The binder covers a mostly helical surface of a phage-related protein from Bacillota, where aromatic and aliphatic side chains form a patch bordered by charged residues. The binder is an 85-residue miniprotein that meets this patch with its third and fourth helices and the loop between them. All complexes described here are modeled, and every binding outcome is a prediction drawn from them rather than a measurement.

Target sequence: MTDHNDLVNHPSHYKKFNFEAIEVIDEVAPAFEPKLSFSIGNALKYILRAPFKGTTSQDLEKAVWYLKHAIKLLDVK

Starting binder sequence: MEERIRKIVKEVAKERPPDATPEEVLEEIERRLEEAGLYNKGVAEYIAAVKSIVKENPDLKDPDNFEFNLLMLERQIPKVAEKLQ

A model of the two together, with the target as the first chain:
């Protein structure tokens, strides 16, 4: 059996958009303070995933959780 | 410094035991960054926020989400290290 297709085991090669979610996160999350960046990144991940997983409402709810968490951190010094 | 931090985070993720918790991976990342002199206020604030989320939200314990978040740590920790001194 000859396997010449290295795309099978490389997740970054499987795109639903013209970009990968991590590329969007790389541009957006660093614009926020370090304490917010992780939450923003995960919110973006779930927004970008929502159209394709068949669980759109659940993914959007997860994004909301991360956004609310980021807002909560802004209320704490 | 960015490449040194990325290498450390990538190695911790790759070398982790199969049953490593998110907390254990984060603590090892911190330990290695401290040993290398690459741990600053920006890194500390970022990691503290991640630890807080891991305690509050089981989403990060899902293996697929955990793998994506390891990649995000690899890419974001160097950037937060550069922004805050």
């Amino acid at each position: 059996m000859t396997d010449h297709n290295d795309l099978v085991n490389h997740p970054s090669h499987y795109k639903k958009f013209n970009f990968e979610a991590i590329e969007v996160i790389d541009e957006v999350a660093p614009a926020f303070e370090p304490k917010l960046s992780f939450s923003i990144g995960n919110a973006l991940k779930y927004i970008l995933r929502a159209p394709f997983k068949g669980t759109t409402s659940q993914d959007l709810e997860k994004a909301v959780w991360y956004l609310k968490h980021a807002i909560k951190l802004l209320d704490v010094k | 410094m960015e490449e040194r931090i990325r290498k450390i985070v990538k190695e911790v993720a790759k070398e982790r035991p199969p049953d490593a918790t998110p907390e254990e991976v984060l603590e090892e990342i911190e330990r290695r960054l401290e040993e290398a002199g690459l741990y600053n206020k920006g890194v500390a604030e970022y990691i503290a926020a991640v630890k807080s989320i891991v305690k509050e939200n089981p989403d990060l314990k899902d293996p697929d989400n955990f793998e994506f978040n390891l990649l995000m740590l690899e890419r974001q920790i160097p950037k937060v290290a550069e922004k805050l001194q």

Each candidate is made from the template, meaning the best design so far, and is compared with it. The first carries L60F, at a binder loop leucine that rests against target F38. The substitution is predicted to be neutral for binding, and the template is unchanged. The phenylalanine also meets F38, which suggests that either hydrophobic side chain serves here.

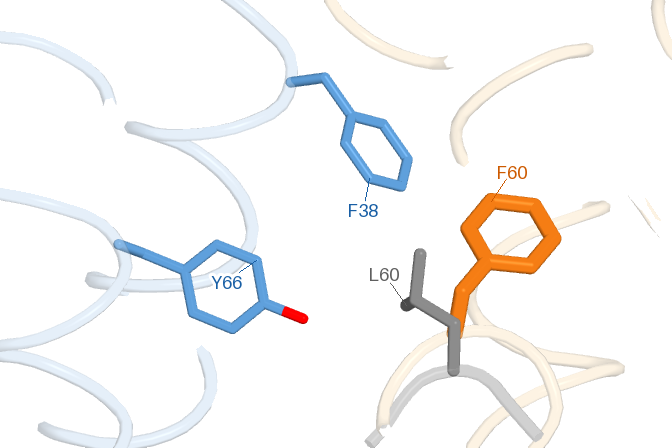
Binder L60F beside target F38 and Y66, with the old side chain in gray, the new one in orange and target residues in blue. Throughout, dashed lines are the polar contacts of just the one model drawn; the text follows the consensus of the predictions, so the two can differ.

N69A replaces a helix 4 asparagine that touches target F38 and hydrogen bonds to target N42. This variant is predicted to bind better and becomes the template. Alanine gives up the hydrogen bond but keeps the F38 contact, while binder I53 and D59 settle against target Y66. A small nonpolar group probably fits beside the aromatic ring more easily than an amide, which is costly to bury.

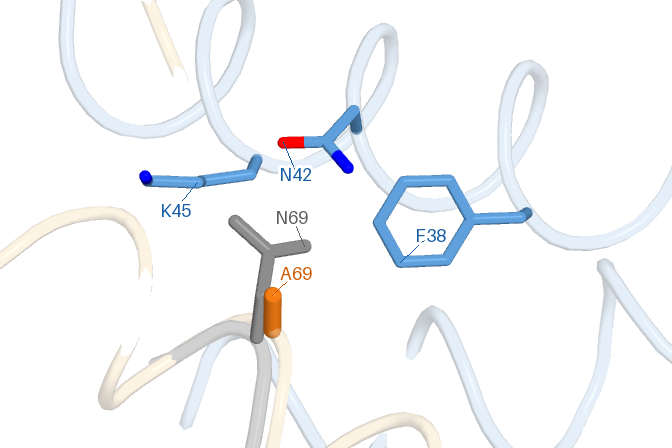
Binder N69A with target F38, N42 and K45.

Y46L/Q76N alters a helix 3 tyrosine lying against target P34, S37 and F38, and a helix 4 glutamine that touches target P30 and hydrogen bonds to target D26. Engineered into the template, the pair loosens predicted binding and is dropped. The leucine only grazes the tyrosine's partners, and the asparagine bonds to target S37 instead. The smaller side chains may cover this region less fully, although their effects cannot be separated.

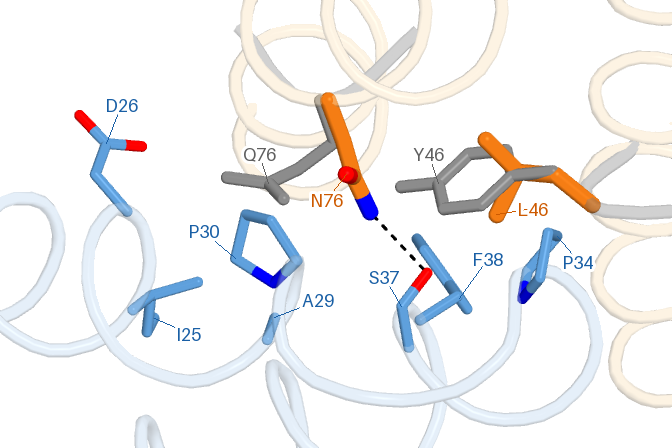
Binder Y46L/Q76N with target D26, P30, P34, S37 and F38.

V50A trims a helix 3 valine in contact with target F38. The change is expected to make little difference to binding and is not adopted here. Alanine still reaches F38, so the extra methyl groups of valine appear dispensable.

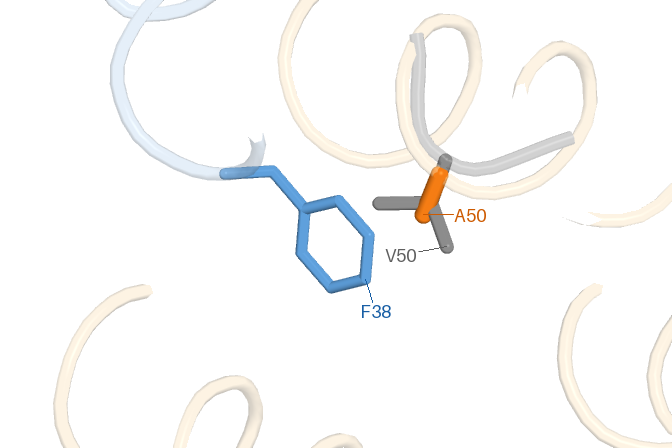
Binder V50A with target F38.

E23L/V80A combines a change in helix 2, where the glutamate has no lasting target contact, with one in helix 4, where the valine touches target P34. The variant binds better in the prediction, and both substitutions join N69A in the template. Binder L23 stays off the interface, and A80 still meets P34. Binder S52 gains a hydrogen bond to target H69 and binder M72 reaches target N42, while binder Q76 trades target D26 and P30 for S37. The smaller residue at position 80 may let the helices reseat, but an effect of L23 on the binder's own fold is also possible.

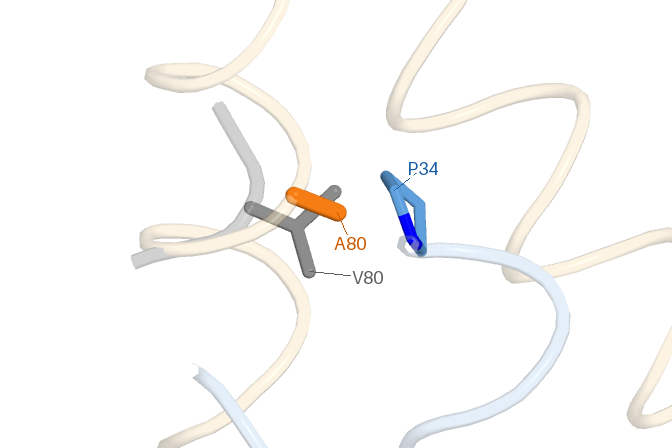
Binder V80A with target P34.

Y46I/I53Y/A69R changes three binder residues that touch target F38. Binder Y46 also meets target P34, and I53 also meets target S39, W65, Y66 and H69. Introduced together, they greatly weaken modeled binding and are discarded. Binder I46 retains only P34, Y53 loses S39, and R69 hydrogen bonds to target N42 and Y66, while binder L60 comes away from F38. Bulkier residues at 53 and 69 plausibly crowd the center of the interface, though no single substitution can be blamed.

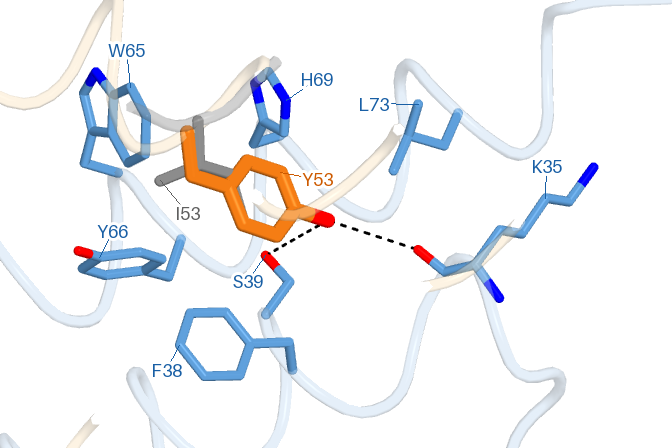
Binder I53Y with target F38, S39, W65, Y66 and H69.

A69V alone enlarges the binder alanine that sits against target F38. It is a predicted loss for binding, so alanine stays. Valine keeps the F38 contact, but binder D59 loses its hydrogen bonds to target Y46 and Y66, and new bonds elsewhere apparently do not compensate. Together with the asparagine result, this suggests a tight space in which a larger side chain disturbs the fit of the nearby loop.

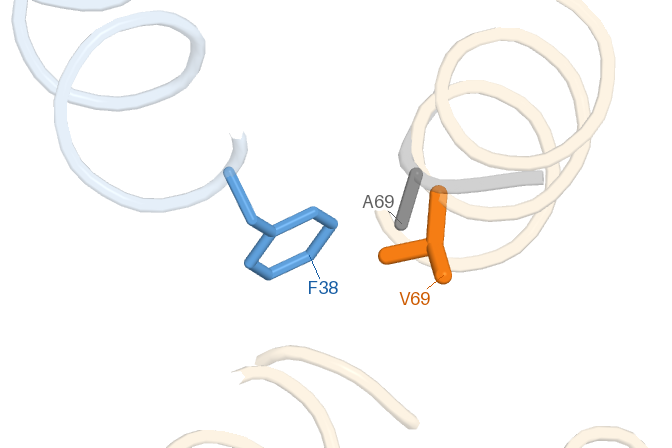
Binder A69V with target F38.

N57D/L60F changes two loop residues, an asparagine touching target W65 and the leucine touching target F38. This variant is computed to bind worse and is set aside. Binder D57 leaves W65 for a salt bridge with target K62 and a hydrogen bond to target Y66, and F60 meets both F38 and Y66. Meanwhile binder D59 loses its bond to Y66, and binder E56 its salt bridge with target K72. Since L60F was neutral on an earlier template, the new aspartate may be competing with D59, although N57D is not tested alone.

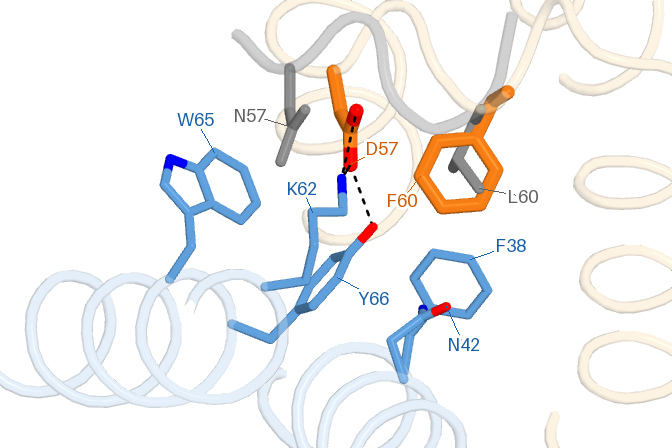
Binder N57D/L60F with target F38, K62, W65 and Y66.

S52E replaces the helix 3 serine that hydrogen bonds to target H69. Built into the template, it preserves predicted binding, and serine remains for now. The glutamate only skims target H69, K72 and L73, so the serine's hydrogen bond seems to contribute little.

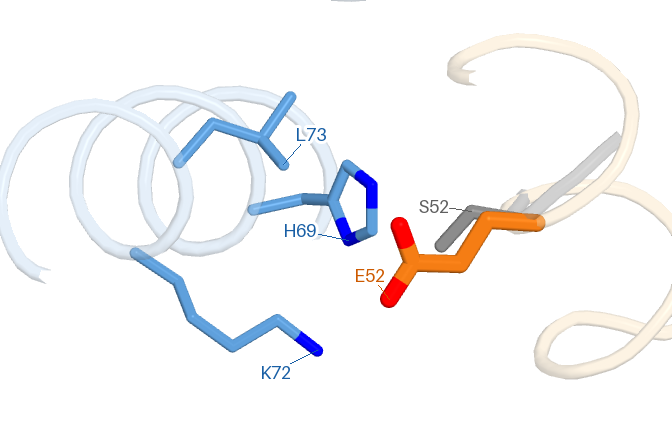
Binder S52E with target H69, K72 and L73.

P17G removes a binder loop proline that has no sustained contact with the target. It is predicted to have little effect on binding and is not kept. Glycine makes no steady contact either, and any added flexibility is probably too remote to matter.

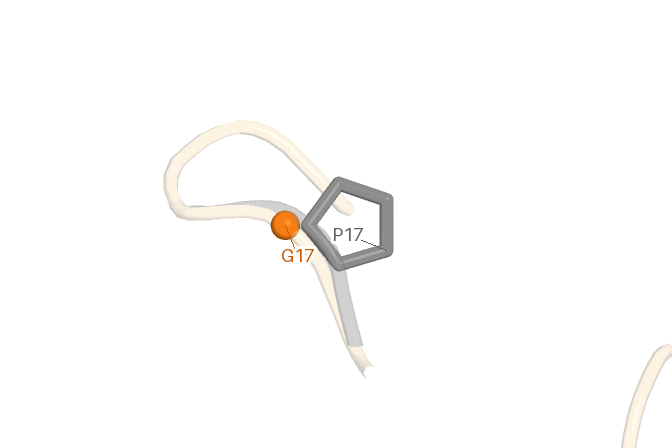
Binder P17G, with no target residue near enough to be drawn.

G42L adds a side chain to helix 3 where the glycine only brushes target P34. The variant is expected to bind about as well as the template, which stands. Leucine makes fuller contact with P34, but extra hydrophobic contact at this edge appears to add little.

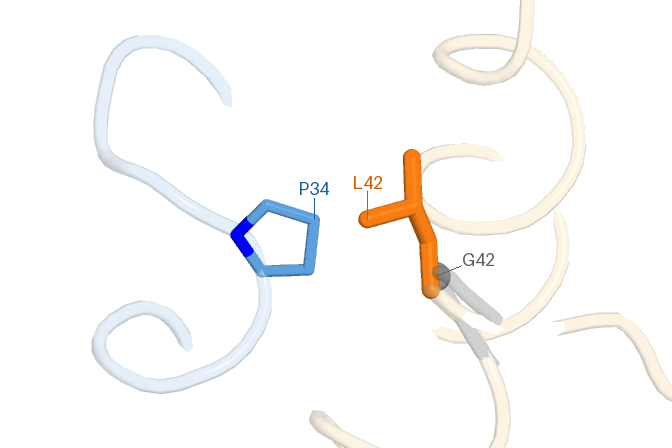
Binder G42L with target P34.

E45P replaces a helix 3 glutamate in marginal contact with target K35. Placed in the template, it leaves modeled binding about the same and is not carried forward. Proline lightly touches target P34 and K35. It often disrupts helices, and may be tolerated here because it lies near the start of one.

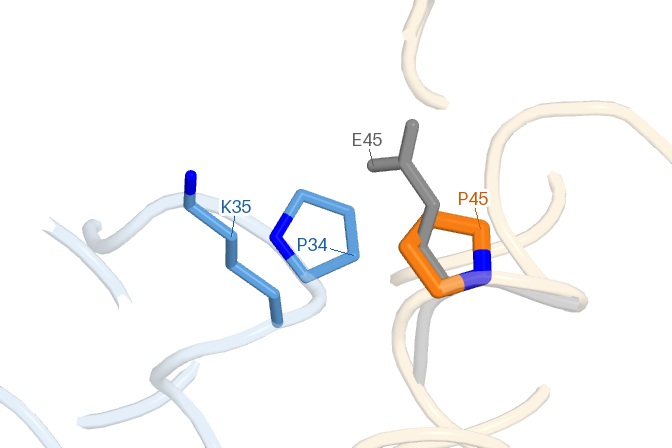
Binder E45P with target P34 and K35.

E56D/R75K keeps both charges while changing the side chains that carry them. Binder E56 lies against target W65 and forms a salt bridge with target K72, while binder R75 touches target I22 and pairs with target D26. The combination is a loss for predicted binding and is rejected. Both salt bridges disappear, leaving D56 against W65 and K75 against D26 alone. Reach and geometry thus seem to matter beyond charge, at one or both positions.

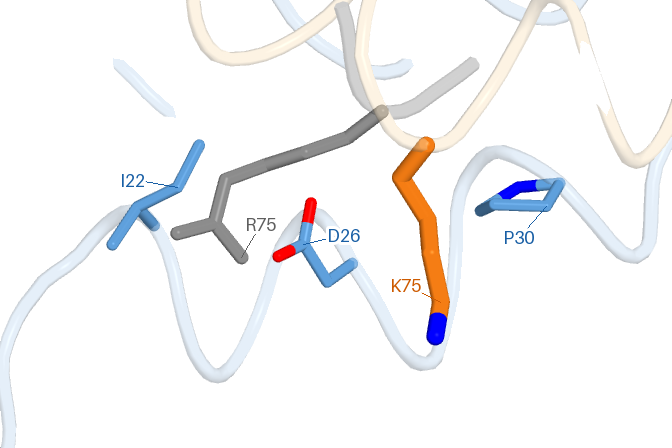
Binder R75K with target I22, D26 and P30.

E45D/Y46L/L60F alters the binder glutamate near target K35, the tyrosine on target P34 and F38, and the loop leucine on F38. The variant is predicted to bind about the same, so the template holds. Binder D45 closes on K35, L46 keeps only P34, and F60 touches target F38 and Y66. Binder Q76 also hydrogen bonds to target S37. These gains may offset the missing tyrosine ring, or Q76N may have caused more of the earlier loss with Y46L/Q76N.

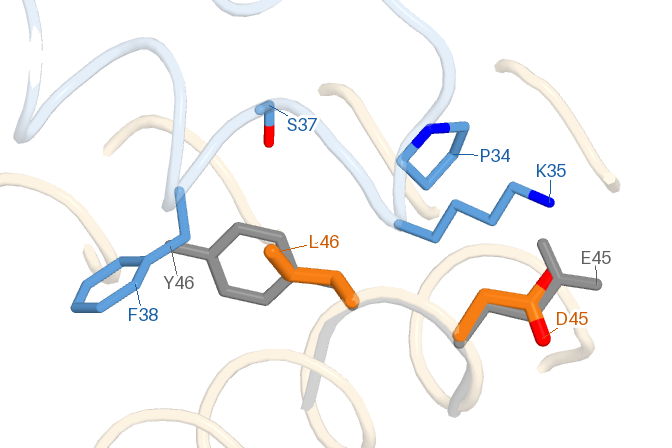
Binder E45D/Y46L with target P34, K35, S37 and F38.

A49L/M72F/I77L changes an alanine touching target K35, a methionine lying across target I25, F38, G41 and N42, and an isoleucine with no regular target contact. Engineered into the template, the set sharply loosens computed binding and is discarded. Binder L49 adds target L73, F72 adds target A29 and S37 but loses N42, and L77 remains off the interface. Binder I53 also loses target S39 and Y66. The larger residues at 49 and 72 may prop the helices away from the target, though neither is tested alone.

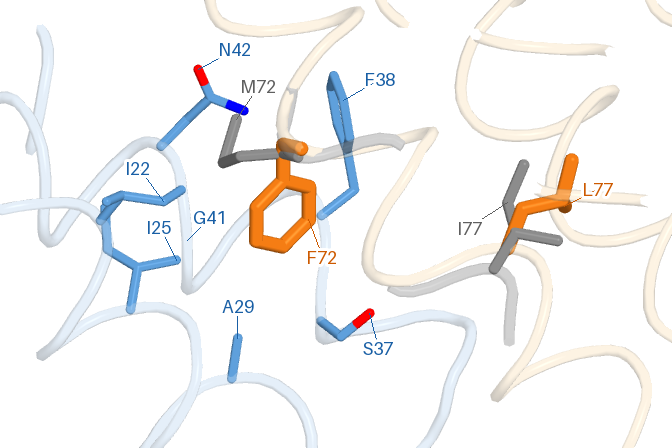
Binder M72F/I77L with target I25, A29, S37, F38, G41 and N42.

Y46F removes the hydroxyl from the binder tyrosine that contacts target P34 and F38. The substitution is neutral for predicted binding, and tyrosine is retained. Phenylalanine keeps the same partners, implying that the ring supplies these contacts.

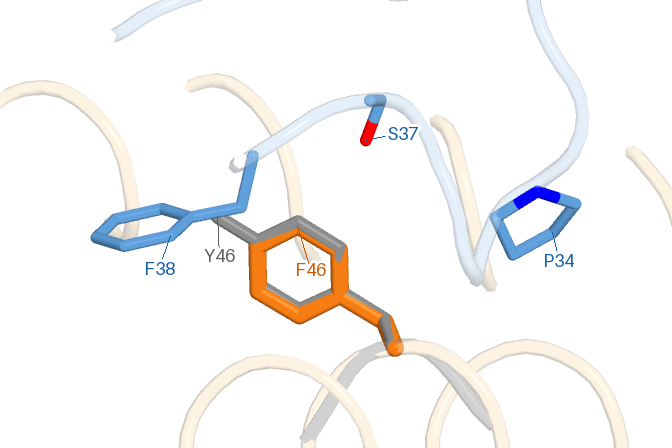
Binder Y46F with target P34, S37 and F38.

V50A/S52E/L73I changes a valine and a helix 4 leucine that both touch target F38, along with the serine bonded to target H69. This variant is predicted to bind better and becomes the template. Binder A50 and I73 both stay on F38, while E52 has no persistent target contact. Binder E45 now lies against target P34 and K35, and binder D59 against target K62. V50A and S52E were each neutral alone, which points to L73I or to the combination, perhaps through a closer fit around F38. The contacts do not settle which.

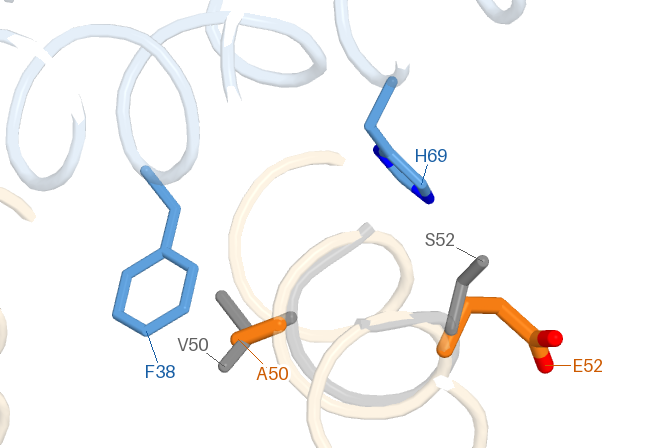
Binder V50A/S52E with target F38 and H69.

This candidate is the best design overall. It carries E23L/V50A/S52E/N69A/L73I/V80A, its interface is modeled with confidence, and it is predicted to bind far better than the starting design.

Final binder sequence: MEERIRKIVKEVAKERPPDATPLEVLEEIERRLEEAGLYNKGVAEYIAAAKEIVKENPDLKDPDNFEFALLMIERQIPKAAEKLQ

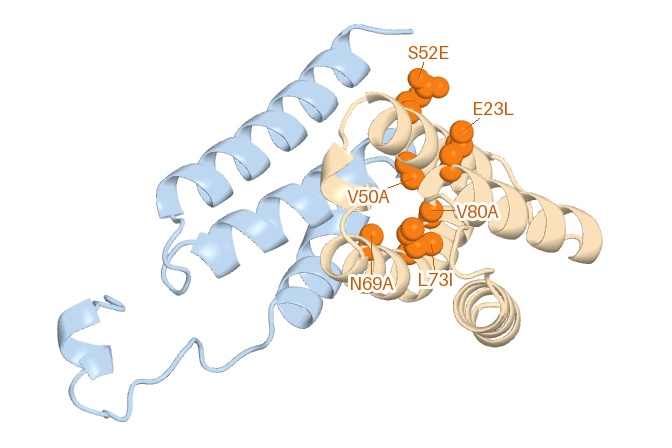
The whole final complex, with the target in pale blue, the binder in pale orange and side chains that differ from the start as orange spheres.

The predictions favor a binder that surrounds target F38 with closely fitting, mostly nonpolar side chains at positions 46, 50, 53, 60, 69, 72 and 73. The clearest preference is at binder position 69, where alanine outperforms both asparagine and valine. Binder position 46 accepts tyrosine or phenylalanine, 50 valine or alanine, and 60 leucine or phenylalanine. Isoleucine at 73 and alanine at 80 belong to favorable combinations, without being isolated as the cause. Binder I53 and M72 each span a broad stretch of the target, and the combinations that put aromatic rings there fare far worse.

Around this center, the predictions favor keeping binder D59 engaged with target Y46, K62 and Y66, and keeping the long charged side chains of binder E56 and R75 within reach of target K72 and D26, respectively. The single substitutions tried at binder positions 17, 42, 45 and 52 make little difference. The changes to avoid appear to be added bulk at the center, especially at binder position 69, shortened salt-bridge partners, and new polar contacts that displace those of the loop aspartate.